Substitutions in a minibinder against an archaeal TIGR00725 family protein

The target is a TIGR00725 family protein from Archaea, or possibly one domain of it: MRKLQISVIGYNKDCTENARKVAYEVGKEIAKAEAVLVCGGLGGVMESACRGAKENGGTTVGIIPQEEFSYANQYCDIVVCTGIGYARDFIVASSGDGIIAVGGGVGTLIELGVGYMTKKIIVAMAGSGGVADMYGGKFLDERKRAQIVIAKDAKEAVQVILEKYHNWQKHQ

The starting minibinder is: RKRTRAERFRAYIRLAAHFMSLAAYVEAKVDAGGGGSEVDNDPDNFAEVEEKLMEIFAQAEPNDLD

The two are predicted to dock like this:
Amino acid sequence: MRKLQISVIGYNKDCTENARKVAYEVGKEIAKAEAVLVCGGLGGVMESACRGAKENGGTTVGIIPQEEFSYANQYCDIVVCTGIGYARDFIVASSGDGIIAVGGGVGTLIELGVGYMTKKIIVAMAGSGGVADMYGGKFLDERKRAQIVIAKDAKEAVQVILEKYHNWQKHQ
Amino acid sequence: RKRTRAERFRAYIRLAAHFMSLAAYVEAKVDAGGGGSEVDNDPDNFAEVEEKLMEIFAQAEPNDLD
Repeated sequence: MRKLQISVIGYNKDCTENARKVAYEVGKEIAKAEAVLVCGGLGGVMESACRGAKENGGTTVGIIPQEEFSYANQYCDIVVCTGIGYARDFIVASSGDGIIAVGGGVGTLIELGVGYMTKKIIVAMAGSGGVADMYGGKFLDERKRAQIVIAKDAKEAVQVILEKYHNWQKHQ
Repeated sequence: RKRTRAERFRAYIRLAAHFMSLAAYVEAKVDAGGGGSEVDNDPDNFAEVEEKLMEIFAQAEPNDLD
């Protein structure tokens, strides 16, 4: 059986120091849970989360928008070169059993949209800024498909995804 | 009734096409504006992406009944 995969989405450029700290802790907790970290493979939140996972024995996957390996941050174990730009966001969000958002701008908003429409568990890190703070605790539209969960820290965020995943397996 | 694997796959393809159209729109904005940071930092661009997402949410997923 494959390992659980958790997608981390958030700021690339203009990442705040707080978001970097939160992302690092998210990566650490993903590694501790023996889950695989999936992300867009670039800087900011993605890089800090990959570093947190790597430094704590985890496996990281960077799904980059470019066609060359060298664009990926140094903490990606596996690099998937897509060459399709922002369209790779569909792949990043789809490749998680759950999604954790840390801050973020328009790229993160696209990934949230994908997760919402594909019925992923989405967790927004409280106080991390950007899209995560804008949409944490909310539904993305009036159809109310799934409420975006707020987590106060990385341990809670990963635990929410683990609990939902285990419940899904139990009812198989 | 539950969708077959083939029906679910086709629904995902249609959804992916909507998101790829959105991605192409964003790429065009980045090219015109000289960088991804300008797209993220311009509140009009962010709001327009939000609006396009709402259009996707309204049209793209036939199983959103709850």

All structures and binding effects described here are computed rather than measured, and only experiments could confirm them.

What does Met54Gln + Asn63Glu do to the starting binder? The mutant ranks about the same, so the parent sequence, the best design so far, stays. In the binder's third helix, Gln54 replaces methionine's faint contact with a hydrogen bond to the backbone of target Leu140, while loop position 63 stops grazing target Lys119. An added hydrogen bond need not bring a net gain.

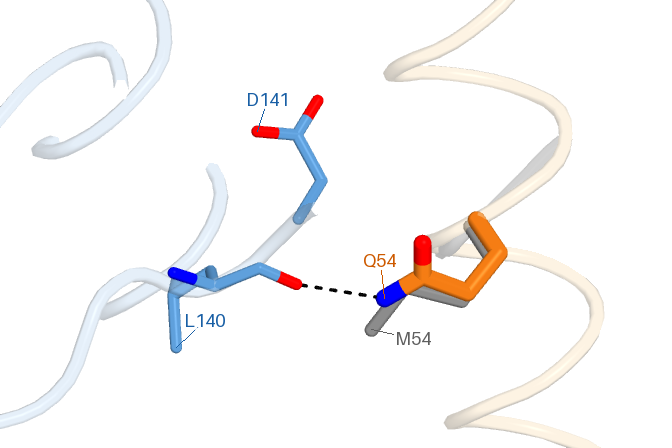
Met54Gln is shown with target Leu140 and Asp141, with the old side chain gray, the new one orange and target residues blue. Here and below, any dashes link polar atoms that lie close in one sampled model; the text counts only contacts that most of the models share.

How does Phe57Tyr + Glu61Gln fare? It is expected to be a far weaker binder. In the parent sequence, Phe57 nestles against target Gly113, Tyr116, Met117, Leu140 and Asp141, whereas Glu61 only skims target Arg143. The mutant cannot be placed reliably. Perhaps this largely nonpolar pocket cannot accommodate a hydroxyl, though either substitution could contribute.

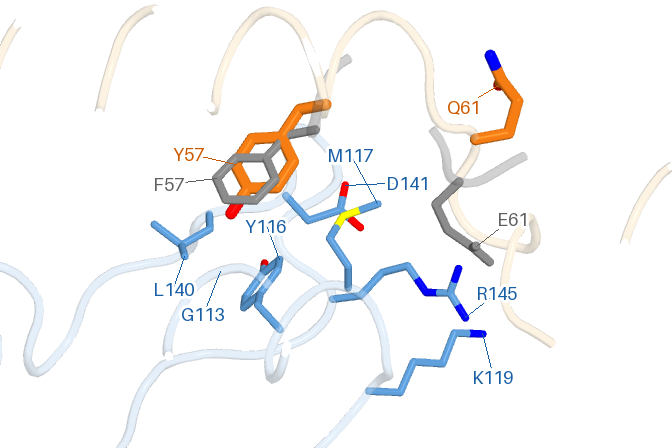
Phe57Tyr + Glu61Gln appears with target residues including Tyr116, Met117, Lys119 and Leu140.

What about Phe57Gln + Asp66Leu? This pair ranks far lower, and its position on the target is uncertain. Binder Asp66 has no lasting contact to lose, so exchanging the ring at 57 for a polar amide is a plausible, unproven cause.

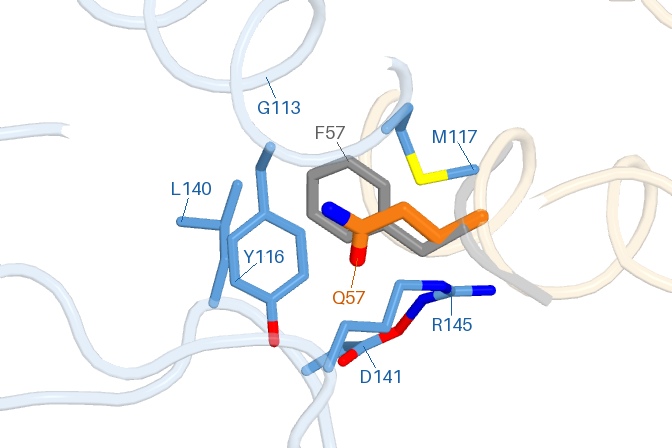
Phe57Gln is drawn among target Gly113, Tyr116, Met117, Leu140, Asp141 and Arg145.

What happens with Ala16Phe + Glu27Trp, both in the first helix? The pair is predicted to impair binding. Binder Phe16 meets target Phe90, as alanine does. Binder Trp27 lies against target Gly85 and Tyr86 but lacks glutamate's hydrogen bond to the Tyr86 backbone, and binder Tyr12 leaves target Thr118. The added bulk apparently fails to repay those losses.

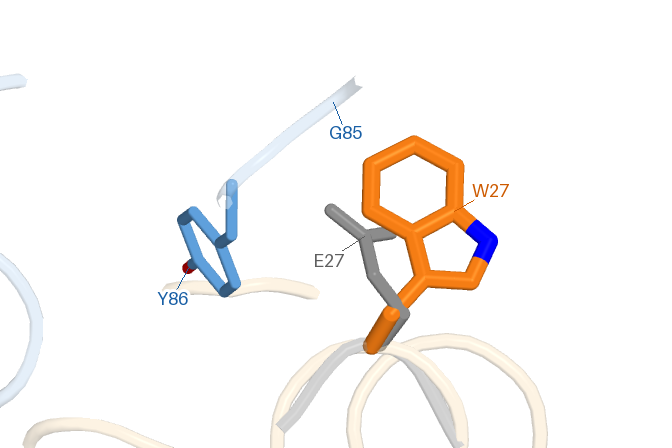
Glu27Trp is shown beside target Gly85 and Tyr86.

Where does Phe57Leu + Glu61Asp land? It ranks about level with the parent sequence, which is retained. Binder Leu57 holds on to target Tyr116, Met117, Leu140 and Asp141, and binder Leu53 takes over the contact with target Gly113. Binder Asp61 merely brushes target Arg145. The pocket seems to need a hydrophobic occupant, though not necessarily an aromatic one.

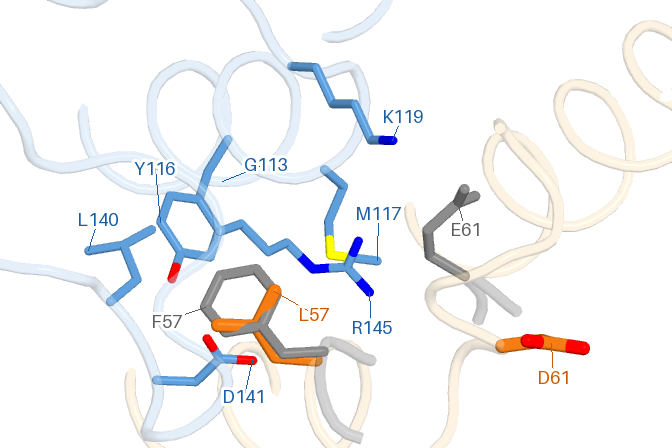
Phe57Leu + Glu61Asp appears with target residues including Gly113, Tyr116, Met117 and Arg145.

What follows from Asp40Glu + Met54Gln? This mutant is expected to be a stronger binder and becomes the parent sequence. In the second helix, Asp40 simply rests on target Val106. Glutamate, a carbon longer, also reaches target Tyr86, hydrogen bonding to it and to the backbone of target Val106 and Gly107. Binder Gln54 again bonds to the target's Leu140 backbone. The extra reach may explain the gain, although Asp40Glu is never tested alone.

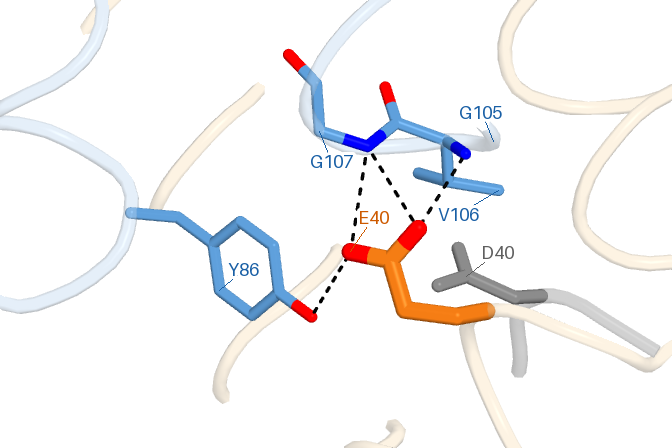
Asp40Glu is drawn with target Tyr86, Gly105, Val106 and Gly107.

How does Val49Phe + Phe57Glu compare? It is predicted to impair binding severely, and no dependable bound arrangement emerges. Binder Val49 sits against target Val106 and Leu109, where a ring might be crowded, while Glu57 would bring a charge into the hydrophobic pocket. Either could be responsible.

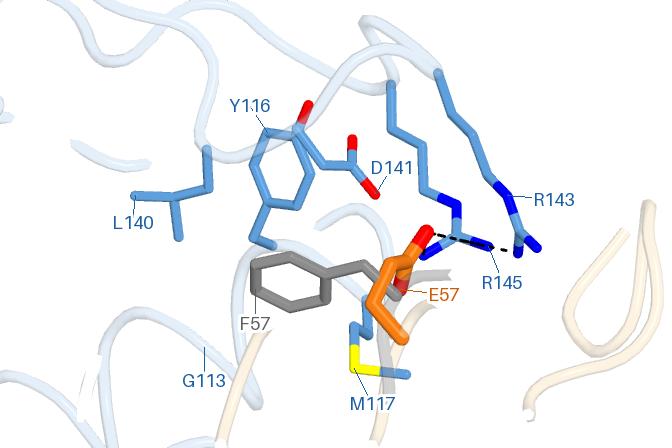
Phe57Glu is shown with target residues including Tyr116, Met117, Leu140 and Asp141.

What does Ala58Tyr do alone? The ranking hardly moves, and alanine stays. Either residue hydrogen bonds to target Arg143 through its own backbone, which may explain why the side chain matters so little.

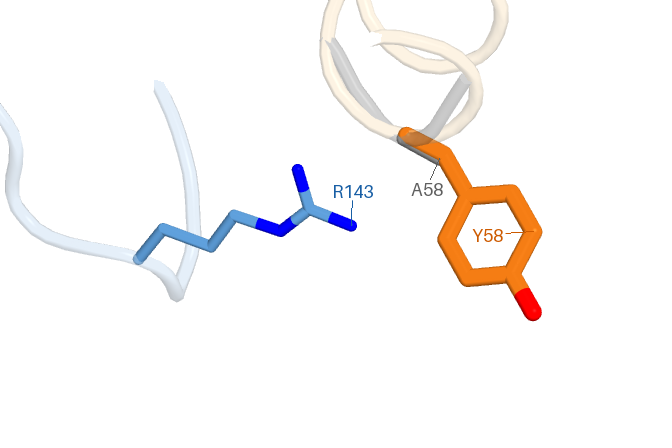
Ala58Tyr appears beside target Arg143.

And Asn41Lys + Phe46Trp? The result is expected to be a weaker binder. Lys41 loses asparagine's hydrogen bond to target Asp14 and, despite its complementary charge, forms no lasting replacement. Binder Trp46 keeps target Gly105, Val106, Leu109 and Val131 but loses Met134, and binder Glu40 gives up its bonds to target Tyr86 and Gly107. Together the substitutions seem to unsettle this polar network.

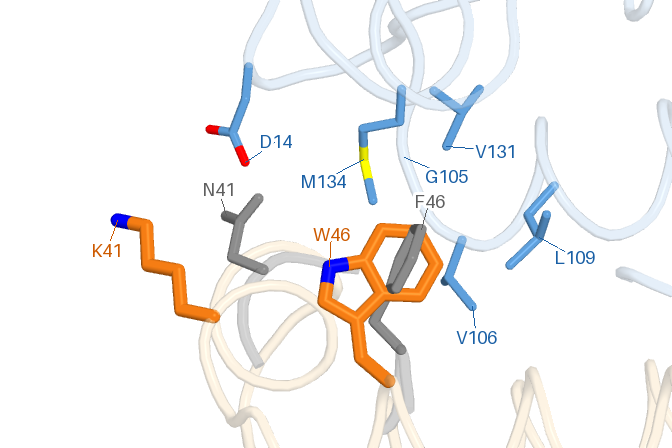
Asn41Lys + Phe46Trp is drawn with target Asp14, Gly105, Val106, Leu109, Val131 and Met134.

What is the effect of Asn45Phe, in the third helix? It is predicted to improve binding and joins the parent sequence. The contacts do not explain why: Asn45 only grazes target Val106, Phe45 has no consistent partner in this model, and binder Glu40 loses its bonds to the target backbone.

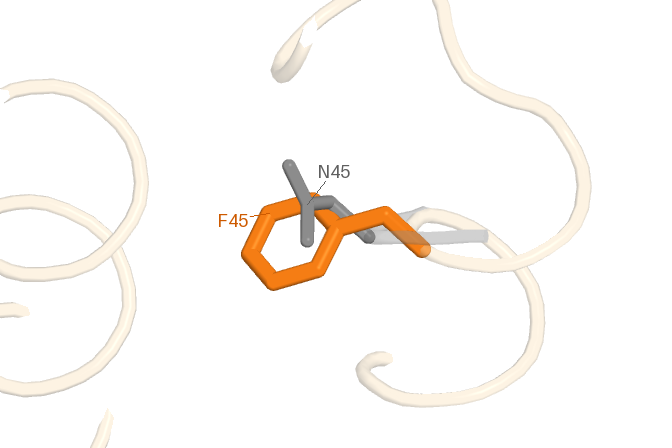
Asn45Phe is shown with no target residue close enough to draw.

How does Glu27Gln perform? Predicted binding is essentially unchanged, and the substitution is not kept. The amide preserves both the packing against target Tyr86 and the hydrogen bond to its backbone, suggesting that a negative charge is unnecessary here.

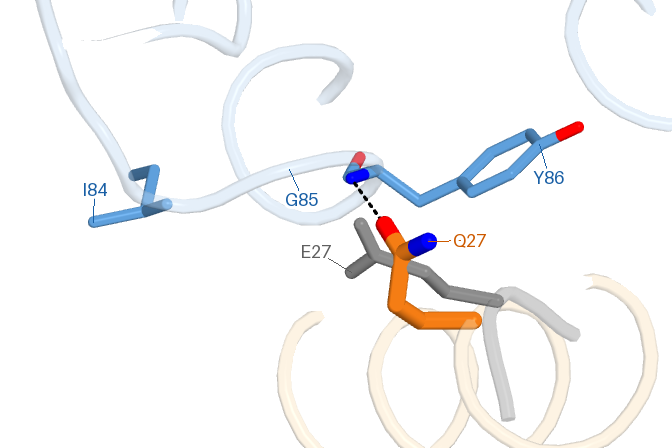
Glu27Gln appears with target Ile84, Gly85 and Tyr86.

What if it comes as the pair Glu27Gln + Ser37Gly? This too ranks about the same, leaving the parent sequence in place. Binder Gln27 behaves as before, while Gly37, in the second helix, drops serine's hydrogen bond to target Asp14. That bond appears dispensable in this setting.

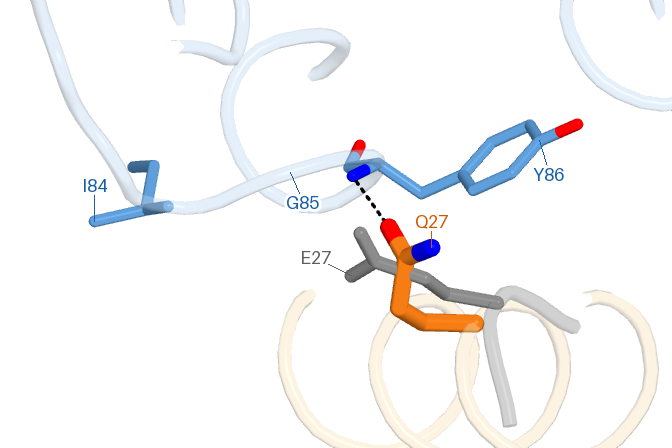
Glu27Gln from this pair is drawn beside target Ile84, Gly85 and Tyr86.

What comes of Tyr12Gln, in the first helix? It is expected to bind about as well and is not carried forward. In the parent sequence, Tyr12 leans on target Phe90 and Thr118 and hydrogen bonds to target Ser94. Glutamine maintains none of this, so these contacts probably contribute little.

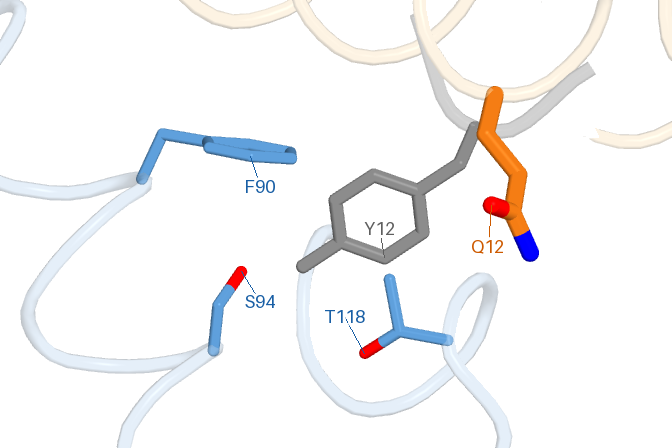
Tyr12Gln is shown with target Phe90, Ser94 and Thr118.

Where does Glu27Leu + Leu65Val rank? It ranks far lower. Leucine's side chain cannot hydrogen bond to the backbone of target Tyr86, and the packing against target Gly85 and Tyr86 disappears too. In the binder's tail, the shorter Val65 loses target Thr118 and Lys119. Since glutamine is tolerated at 27, the missing hydrogen bond may matter, but the tail's share cannot be separated.

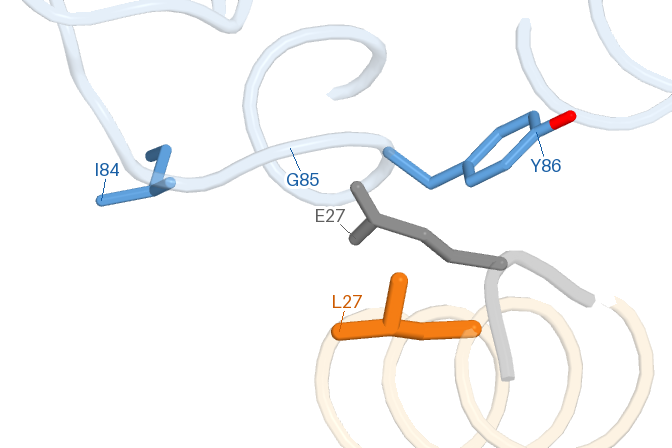
Glu27Leu appears alongside target Ile84, Gly85 and Tyr86.

How about Tyr12Phe? No appreciable change in binding is predicted, so tyrosine remains. The ring still meets target Phe90 and Thr118, and only the hydroxyl's bond to target Ser94 goes. As with glutamine, the position looks permissive.

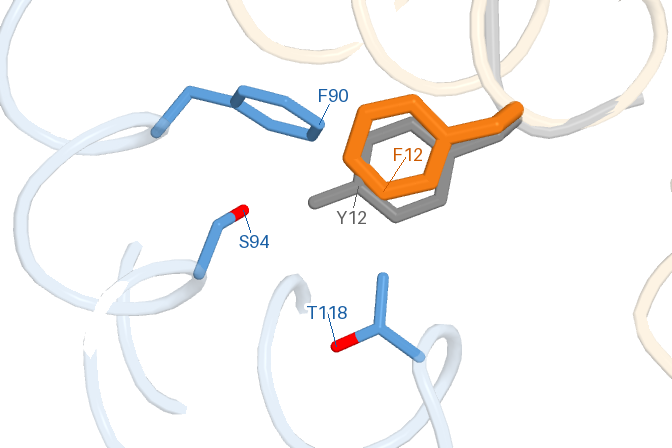
Tyr12Phe is drawn with target Phe90, Ser94 and Thr118.

What does Tyr12Ser + Leu22Lys bring? The mutant is expected to be a much weaker binder, with no trustworthy placement on the target. Serine removes the ring at binder position 12, but so does the tolerated glutamine. Suspicion therefore leans toward Lys22, which puts a charge where leucine meets the target's nonpolar Ile110, though it is not tested separately.

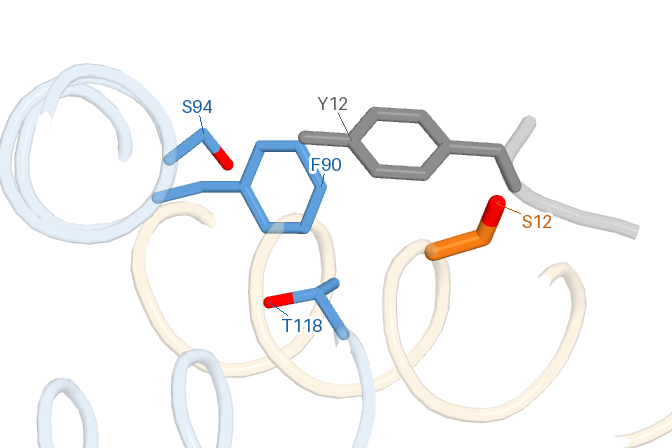
Tyr12Ser, laid onto the earlier design's pose, is shown with target Phe90, Ser94 and Thr118.

How does the binder respond to Glu61Ser? Its rank is about the same, and the parent sequence stands. This loop glutamate only skims target Arg143 and Arg145, and serine still skims Arg143. The nearby opposite charges apparently add little.

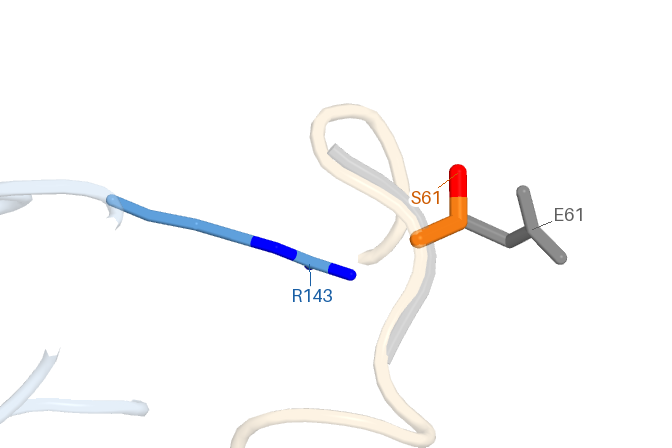
Glu61Ser appears near target Arg143.

What happens with Met20Glu + Ala60Arg? These substitutions are predicted to impair binding greatly. In the first helix, Met20 covers target Ala87 and Phe90, whereas glutamate keeps only Ala87. Binder Arg60 loses alanine's backbone hydrogen bond to target Arg143, and other first-helix contacts loosen. Charge on a nonpolar patch and repulsion between arginines are both plausible causes.

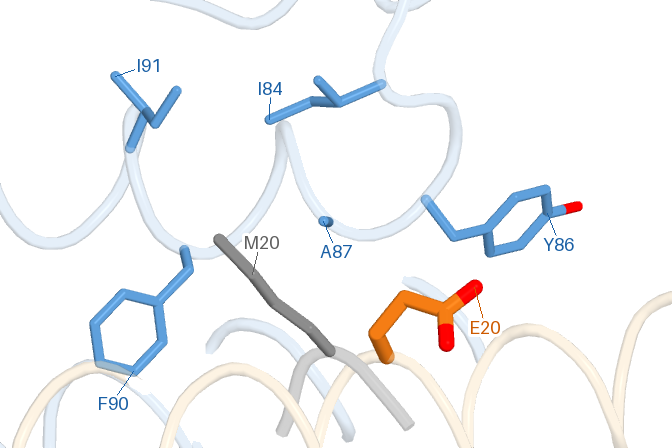
Met20Glu is drawn with target Ile84, Tyr86, Ala87, Phe90 and Ile91.

What about Phe46Ile + Ala60Phe? The mutant ranks higher, and both substitutions are kept. Binder Ile46 retains target Val106, Val131 and Met134 while releasing Leu109. Binder Phe60 preserves the backbone bond to target Arg143 and adds packing against target Met117. Broader hydrophobic coverage may outweigh the backbone bonds lost at binder positions 57 and 58, but neither substitution can be credited alone.

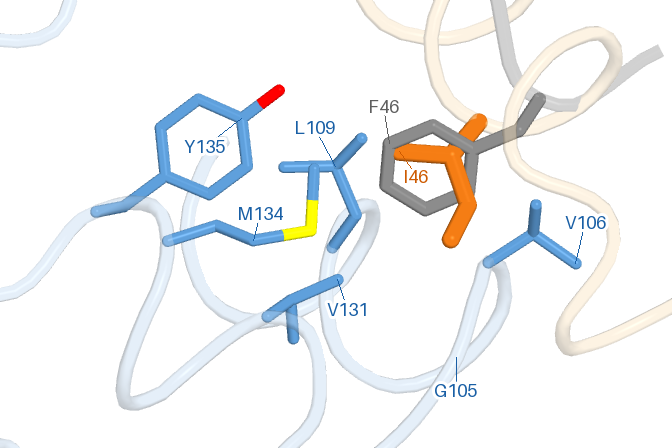
Phe46Ile is shown with target Gly105, Val106, Leu109, Val131, Met134 and Tyr135.

The best design overall thus carries Asp40Glu + Asn45Phe + Phe46Ile + Met54Gln + Ala60Phe. Its interface is modelled with confidence, and it is expected to be a far stronger binder than the start.

Its sequence is: RKRTRAERFRAYIRLAAHFMSLAAYVEAKVDAGGGGSEVENDPDFIAEVEEKLQEIFAQFEPNDLD

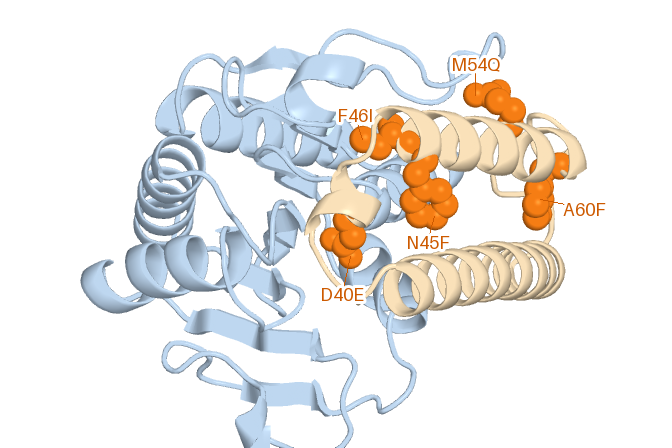
The whole final complex shows the target in pale blue and the binder in pale orange, with side chains that differ from the start as orange spheres.

What, then, does this target want from a binder? The predictions favor a broad hydrophobic face. On the binder's first helix, Leu15, Phe19, Met20, Leu22 and Val26 cover the target surface around Tyr86, Phe90, Ile110 and Met117. On the third, Ile46, Val49 and Leu53 meet the patch around target Val106 and Leu109, while phenylalanine or leucine at 57 fills the pocket by target Tyr116 and Leu140. Binder Phe45 is also favored, and rests on target Val106 in the final model, as is Phe60 when paired with Ile46.

Around that face, the predictions favor polar side chains able to reach hydrogen-bond partners: glutamate or glutamine at binder position 27 for the backbone of target Tyr86, and binder Glu40 together with Gln54, for target Tyr86 and Leu140 respectively. Binder positions 12, 58 and 61 look tolerant. The things to avoid, all inferred from paired substitutions, are polar groups at 57, charges at 20 and 22, hydrophobic replacements at 27, and Lys41 combined with Trp46.